# Nanobody substitutions at the surface of a molybdopterin synthase sulfur carrier subunit

The nanobody covers a helical face, neighboring loops and the edge of a strand on the molybdopterin synthase sulfur carrier subunit from Flavobacteriaceae. All structures and effects on binding described here are computational predictions, not measurements.

Target sequence: MEVKLIYHGKLAELMKFATEPFHTEALTAADLSSELLKLHPELANSTFQLAQKNAIISGHDPISEGTIDIFPPFSGG

Starting nanobody (VHH): QVQLQESGGGLVQAGGSLRLSCAASGNTLRPYPMGWYRQAPGKEREFVAAILNDGDTYYADSVKGRFTISRDNAKNTVYLQMNSLKPEDTAVYYCASLIDGYWGQGTQVTVSS

Co-folded model of the target and the binder:
């Protein structure tokens, strides 16, 4: 499936770009996240969360084609 | 909801070894890329090691060749084997999921000369 990855906040600075088209066979957020970590190991330095369709998705959740937002951890607390 | 609990920390002499464990409850870790992080007094928390869903591992340069991350999905547990420990390895060690923001409370590792 085709996804459009959007890196937000300090993740975009870490990656040195904000948007990445990506082809994946992953079915879940956790499997996609592992593929991203292989491609961009620097993401391990910050940890991250995925969102799709205006909702944070957990590692067990399925993903679908379209835009996936990638946020740094929300550390306001 | 996943809860993480580290264990296995302690005081050890330089050159020694420790094995840290991170037990999960509430849900399985199996789908999650997992990692170890550490924070020394007065420093920012830093990445130590990660293990991905397929078993691939990544390490910070400062620990390569000395530390080994592993996982046992049947026991819902992640491990960090720490060999050839140095005083610079002294820190609180945290187990975390690389996504979803699950963190343990930490275990202290102190390496004396």
């Amino acid at each position: 499936m085709e996804v459009k990855l959007i890196y937000h906040g300090k993740l975009a600075e870490l990656m040195k770009f904000a948007t990445e088209p990506f082809h994946t066979e992953a079915l879940t957020a956790a499997d996609l996240s592992s593929e991203l970590l292989k491609l961009h190991p620097e993401l391990a330095n910050s940890t991250f969360q995925l969102a799709q369709k205006n909702a944070i998705i957990s590692g067990h959740d399925p993903i679908s084609e379209g835009t996936i937002d990638i946020f740094p951890p929300f550390s306001g607390g | 909801q996943v809860q993480l609990q580290e264990s296995g920390g302690g005081l050890v002499q330089a050159g020694g070894s420790l094995r840290l464990s991170c037990a999960a409850s509430g849900n399985t870790l199996r789908p999650y890329p997992m990692g170890w992080y550490r924070q020394a007094p007065g420093k920012e928390r830093e990445f130590v090691a990660a293990i991905l869903n397929d078993g691939d591992t990544y390490y910070a340069d400062s620990v390569k060749g000395r530390f080994t991350i592993s996982r046992d999905n049947a026991k819902n547990t992640v491990y960090l084997q720490m060999n050839s420990l140095k005083p610079e390895d002294t820190a609180v060690y945290y187990c975390a999921s690389l996504i979803d923001g699950y963190w343990g409370q930490g275990t202290q590792v102190t390496v004396s000369s």

Numbering is sequential along each chain rather than by an antibody scheme. Each variant is made from and compared with the current lead, initially the starting nanobody.

## I99V

I99V in CDR3 leaves predicted binding unchanged. Valine, one carbon smaller, keeps isoleucine's packing against target Ser33 and Phe48 but loses Ala30. Hydrogen bonds are both gained and lost elsewhere, and the substitution is not kept.

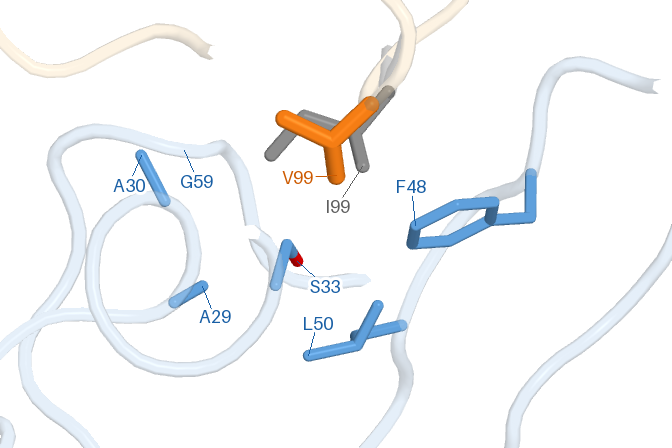
I99V with target Ala30, Ser33 and Phe48; close-ups show the old side chain in gray, the new in orange and target residues in blue. Here and below, any dashes link polar atoms that lie close in one sampled model; some don't hold up in repeat predictions, and the text doesn't count them.

## P31L

With P31L in CDR1, predicted affinity stays about level. Proline packs against target His60, whereas leucine only grazes target Ala30 and Asp31. The His60 contact appears dispensable at this position, and the current lead stands.

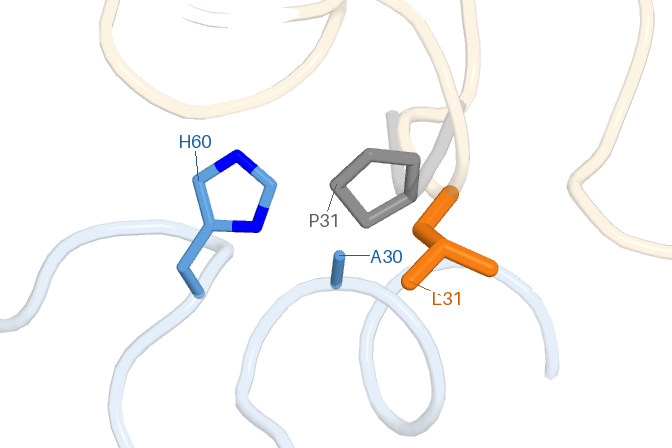
P31L with target Ala30 and His60.

## P33V

P33V in CDR1 is strongly disfavored by the calculation and is discarded. Proline rests against target Leu37, while valine makes only marginal contact with Leu37 and Ser34. A side chain branched next to the backbone may fit poorly here, although the contacts do not establish this.

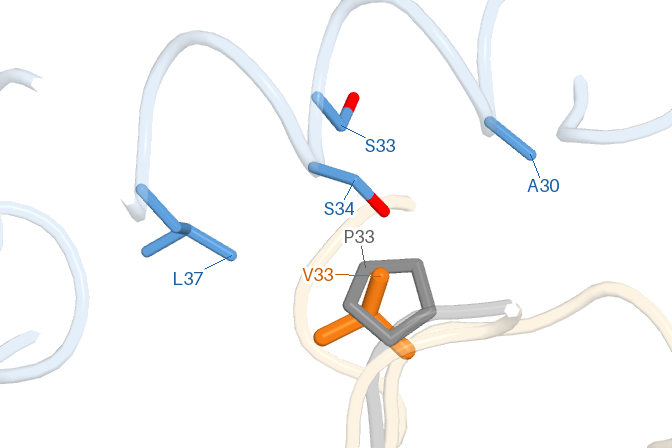
P33V with target Ser34 and Leu37.

## L98Q

The CDR3 variant L98Q ranks about the same as the current lead and is not adopted. Glutamine preserves leucine's packing on target Leu37 and its backbone hydrogen bond with Phe48, but loses Ala44. Binder Ile99 gains contact with target Ala29, perhaps compensating.

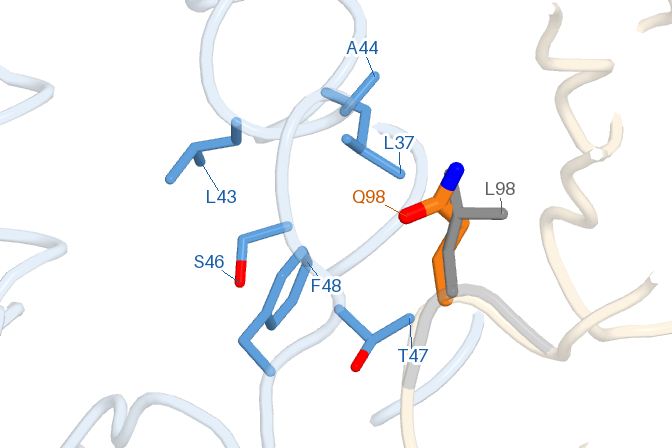
L98Q with target Leu37, Ala44 and Phe48.

## L98I

Predicted binding is improved by L98I. Isoleucine exchanges packing on target Ala44 for Phe48, retaining the Leu37 contact and the backbone hydrogen bond. Binder Asp100 also forms a backbone bond with Phe48, although binder Tyr37 loses its packing on target Thr47. The repositioned branch probably suits this hydrophobic patch and helps align CDR3 with the target backbone. This variant becomes the current lead.

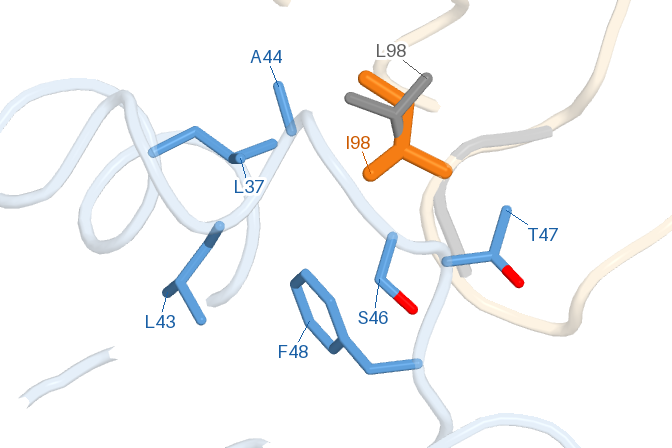
L98I with target Leu37, Ala44 and Phe48.

## Y32R

Y32R in CDR1 is expected to be a much weaker binder and is set aside. Tyrosine packs on target Gly59 and hydrogen-bonds to its backbone; arginine hardly reaches that loop. New packing by binder Arg30 and Pro33 does not compensate. A flat ring with a hydroxyl plausibly fits the exposed glycine backbone better than a flexible, charged chain.

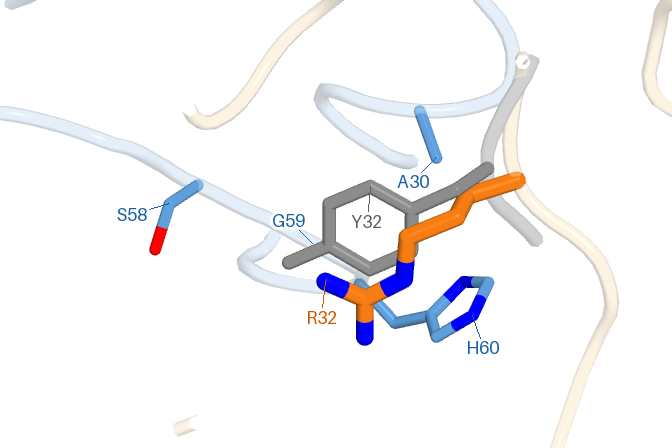
Y32R with target Ala30, Gly59 and His60.

## G101H

Predicted affinity falls with G101H in CDR3, so glycine stays. Glycine only brushes target Thr47, whereas histidine hydrogen-bonds to Thr47 and Gln49 and packs against both, as well as Phe48 and Pro73. However, binder Asp100 loses its backbone bond with Phe48. The added bulk may disturb the pairing of the two backbones, outweighing the new contacts.

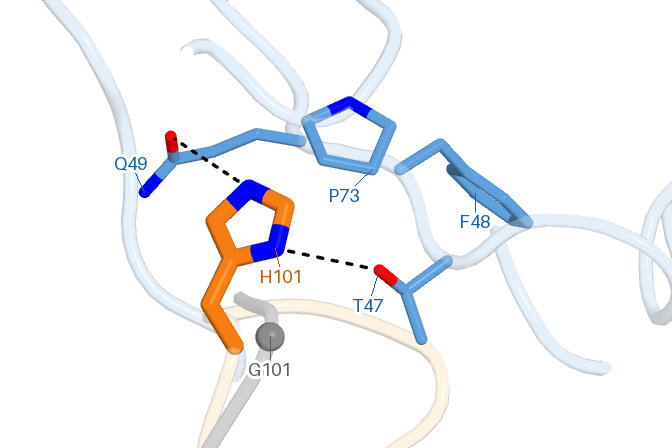
G101H with target Thr47, Phe48, Gln49 and Pro73.

## T28L

T28L in CDR1 has no appreciable effect on predicted binding and is not retained. Threonine has no consistent target contact, and leucine merely skims target His60, suggesting that little of the added hydrophobic surface is buried.

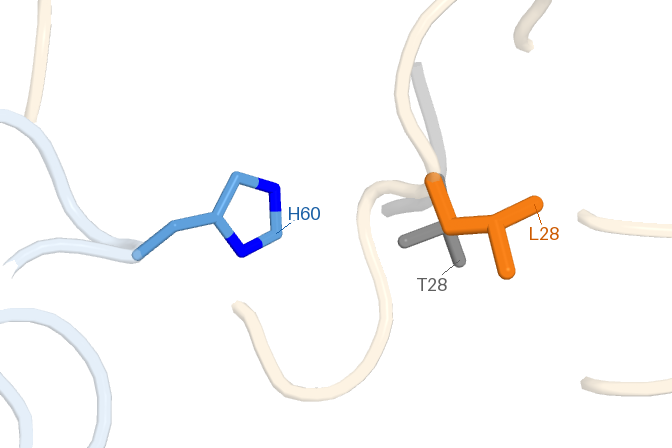
T28L with target His60.

## D100E

The CDR3 variant D100E ranks worse and is dropped. Glutamate keeps aspartate's hydrogen bonds to the backbones of target Phe48 and Gly59, and replaces packing on Ser58 with a hydrogen bond. Binder Thr28 also gains packing on target His60. These contacts do not explain the decline, though a longer side chain may cost more to immobilize.

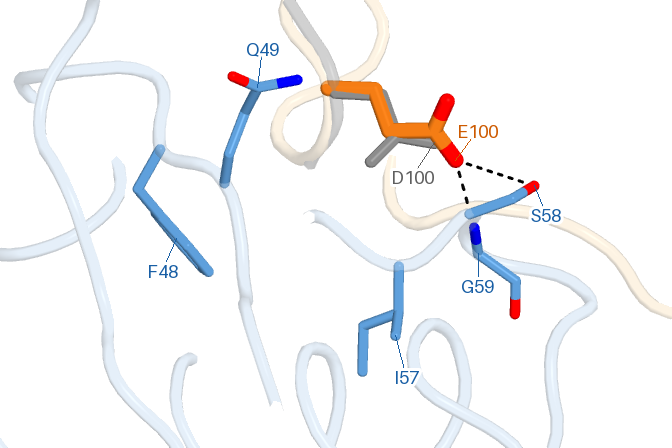
D100E with target Phe48, Ser58 and Gly59.

## P33S

For P33S, predicted binding is essentially unchanged, and proline remains. Serine gives up the packing on target Leu37. Binder Tyr32 and Asn53 lose hydrogen bonds, while binder Tyr37 regains target Thr47. Because serine and valine both loosen the Leu37 contact, that loss alone is unlikely to explain the P33V penalty; valine's shape is a more plausible cause.

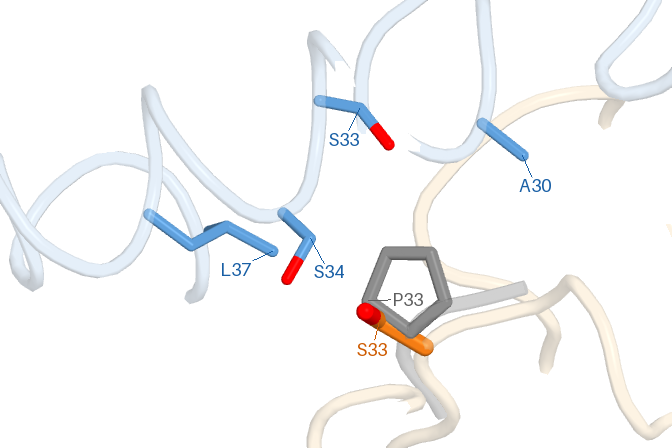
P33S with target Ser34 and Leu37.

## I99V with Ile98 present

On the L98I background, I99V is favored by the calculation and joins the current lead. Isoleucine here packs against target Ala29, Ala30, Ser33 and Leu50, whereas valine packs against Ala30, Ser33 and Phe48. The same substitution was neutral beside binder Leu98, suggesting that the neighboring side chain influences how well valine settles against Phe48.

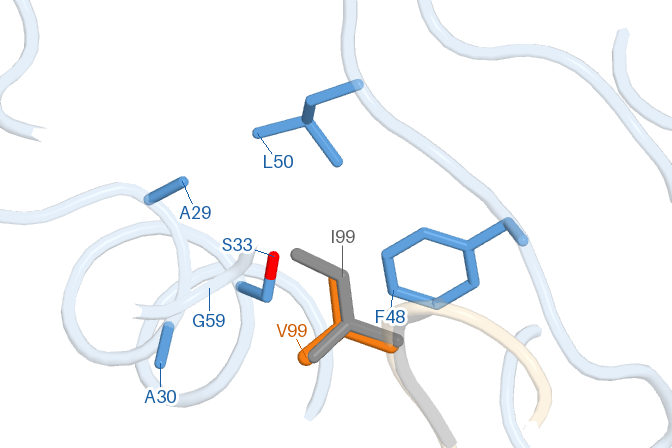
I99V with target Ala29, Ala30, Ser33, Phe48 and Leu50.

## P31G

Predicted affinity rises with P31G, which is carried forward. Glycine relinquishes proline's packing on target His60 and makes little contact itself. Binder Tyr32, however, gains a hydrogen bond to the His60 backbone, and binder Asn53 gains one to target Ser34. Since leucine gave no benefit here, glycine's flexibility or small size may be what lets nearby residues position themselves better.

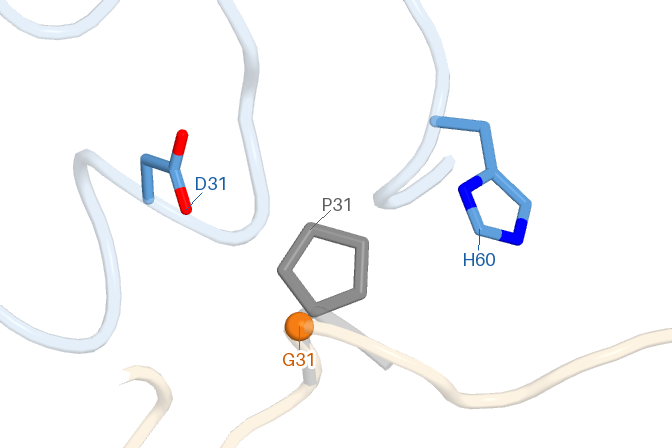
P31G with target Asp31 and His60.

## I98Q

I98Q reduces predicted binding and is not kept. Glutamine maintains the target Leu37 contact and the backbone bond with Phe48 but no longer packs on Phe48, and binder Val99 loses target Ala30. Glutamine earlier matched leucine, which also lacked Phe48 packing, consistent with that contact contributing to isoleucine's advantage.

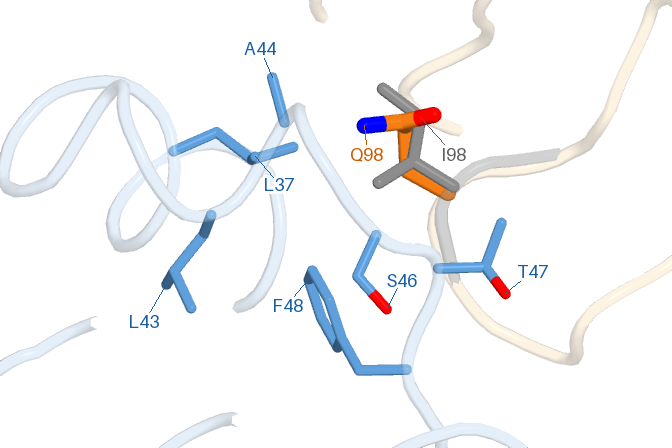
I98Q with target Leu37 and Phe48.

## A96V

A96V in CDR3 ranks far worse, leaving the current lead in place. Both alanine and valine make only glancing contact with target Thr47, so the interface offers no explanation. The extra bulk might crowd the base of the loop.

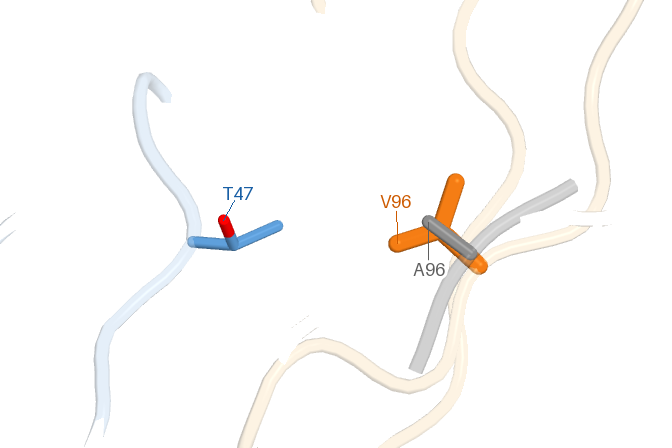
A96V with target Thr47.

## N53M

N53M in CDR2 is expected to be a weaker binder and is not adopted. Asparagine's side chain hydrogen-bonds to target Asp31 and Ser34 and packs on Ser34. Methionine packs on Asp31 and keeps only the backbone bond to Ser34. This polar stretch of helix probably needs the hydrogen-bonding partner that an amide provides.

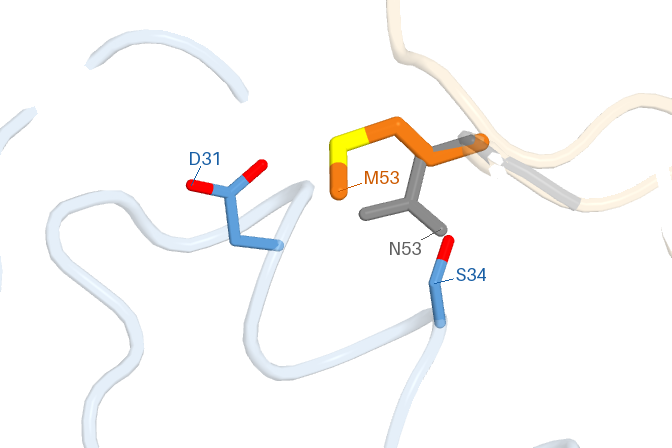
N53M with target Asp31 and Ser34.

## I98N

Predicted affinity falls sharply with I98N, and isoleucine stays. Asparagine still packs on target Leu37 and Phe48, keeps the backbone bond and adds a hydrogen bond to the Ser46 backbone, while binder Tyr58 loses target Pro41. Touching Phe48 is therefore not enough. A short amide may be costly to bury here, whereas glutamine's longer chain could better imitate a hydrophobic residue.

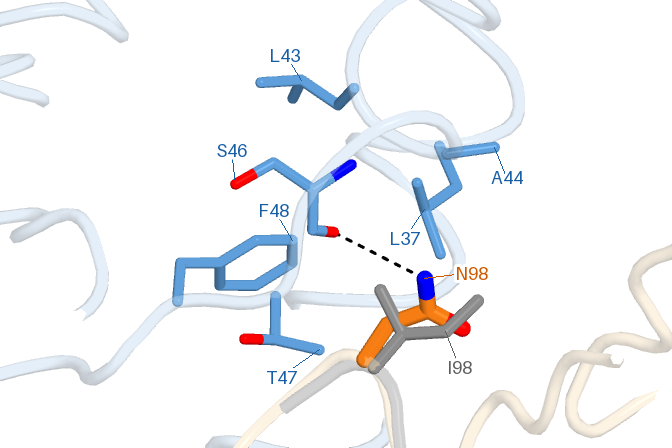
I98N with target Leu37, Ser46 and Phe48.

## D54Q

The calculation disfavors D54Q in CDR2, so it is discarded. Aspartate forms a salt bridge with target Lys38, whereas neutral glutamine finds no stable partner. Binder Tyr32 also loses its bond to the target His60 backbone. Removing the charge pair is the likeliest cause.

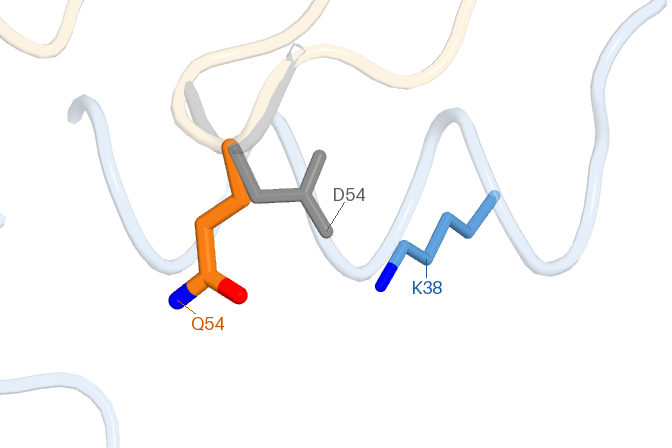
D54Q with target Lys38.

## D56K

With D56K in CDR2, predicted binding is reduced, and the current lead is retained. Lysine still packs on target Lys38 but cannot reproduce aspartate's salt bridge, and the like charges probably repel.

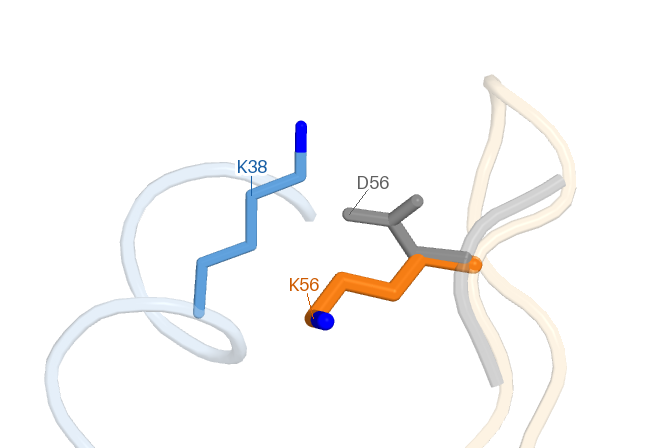
D56K with target Lys38.

## Final design

The best design combines P31G, L98I and I99V. It ranks far better than the starting nanobody, and its interface is predicted with confidence.

Final sequence: QVQLQESGGGLVQAGGSLRLSCAASGNTLRGYPMGWYRQAPGKEREFVAAILNDGDTYYADSVKGRFTISRDNAKNTVYLQMNSLKPEDTAVYYCASIVDGYWGQGTQVTVSS

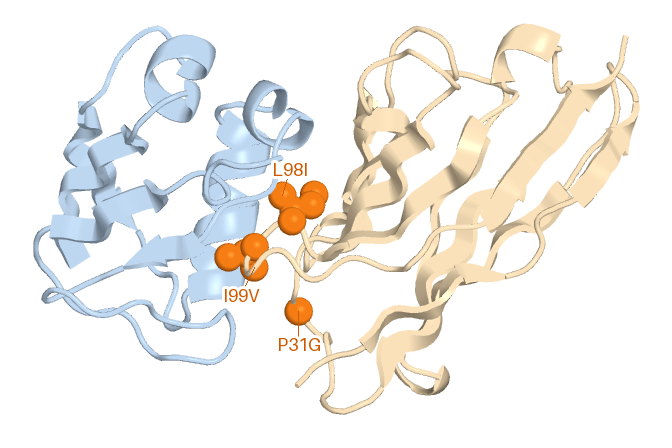
The final complex, with the target in pale blue, the binder in pale orange and side chains that differ from the start as orange spheres.

## What the predictions favor on this target

In CDR3, the predictions favor compact, branched hydrophobic residues: Ile98 against target Leu37 and Phe48 and, alongside it, Val99 against target Ala30, Ser33 and Phe48. Binder residues 98 and 100 pair with the Phe48 backbone, and Asp100, preferred over glutamate, also bonds to the target Gly59 backbone. The flanking Ala96 and Gly101 appear best left small.

In CDR1, they favor Tyr32 against target Gly59 and His60, preceded by a flexible Gly31. Binder position 33 accepts proline or serine. In CDR2, they favor the amide of Asn53 for target Asp31 and Ser34, and the negative charges of Asp54 and Asp56 for target Lys38. Binder Tyr37, Phe47, Leu52, Tyr58 and Trp103 add further contacts but were not varied.

The largest predicted losses come from arginine at binder position 32, valine at 33 or 96, and asparagine at 98. Removing or reversing a negative charge near target Lys38 is also disfavored, as are extra side-chain contacts that come at the expense of backbone pairing with target Phe48.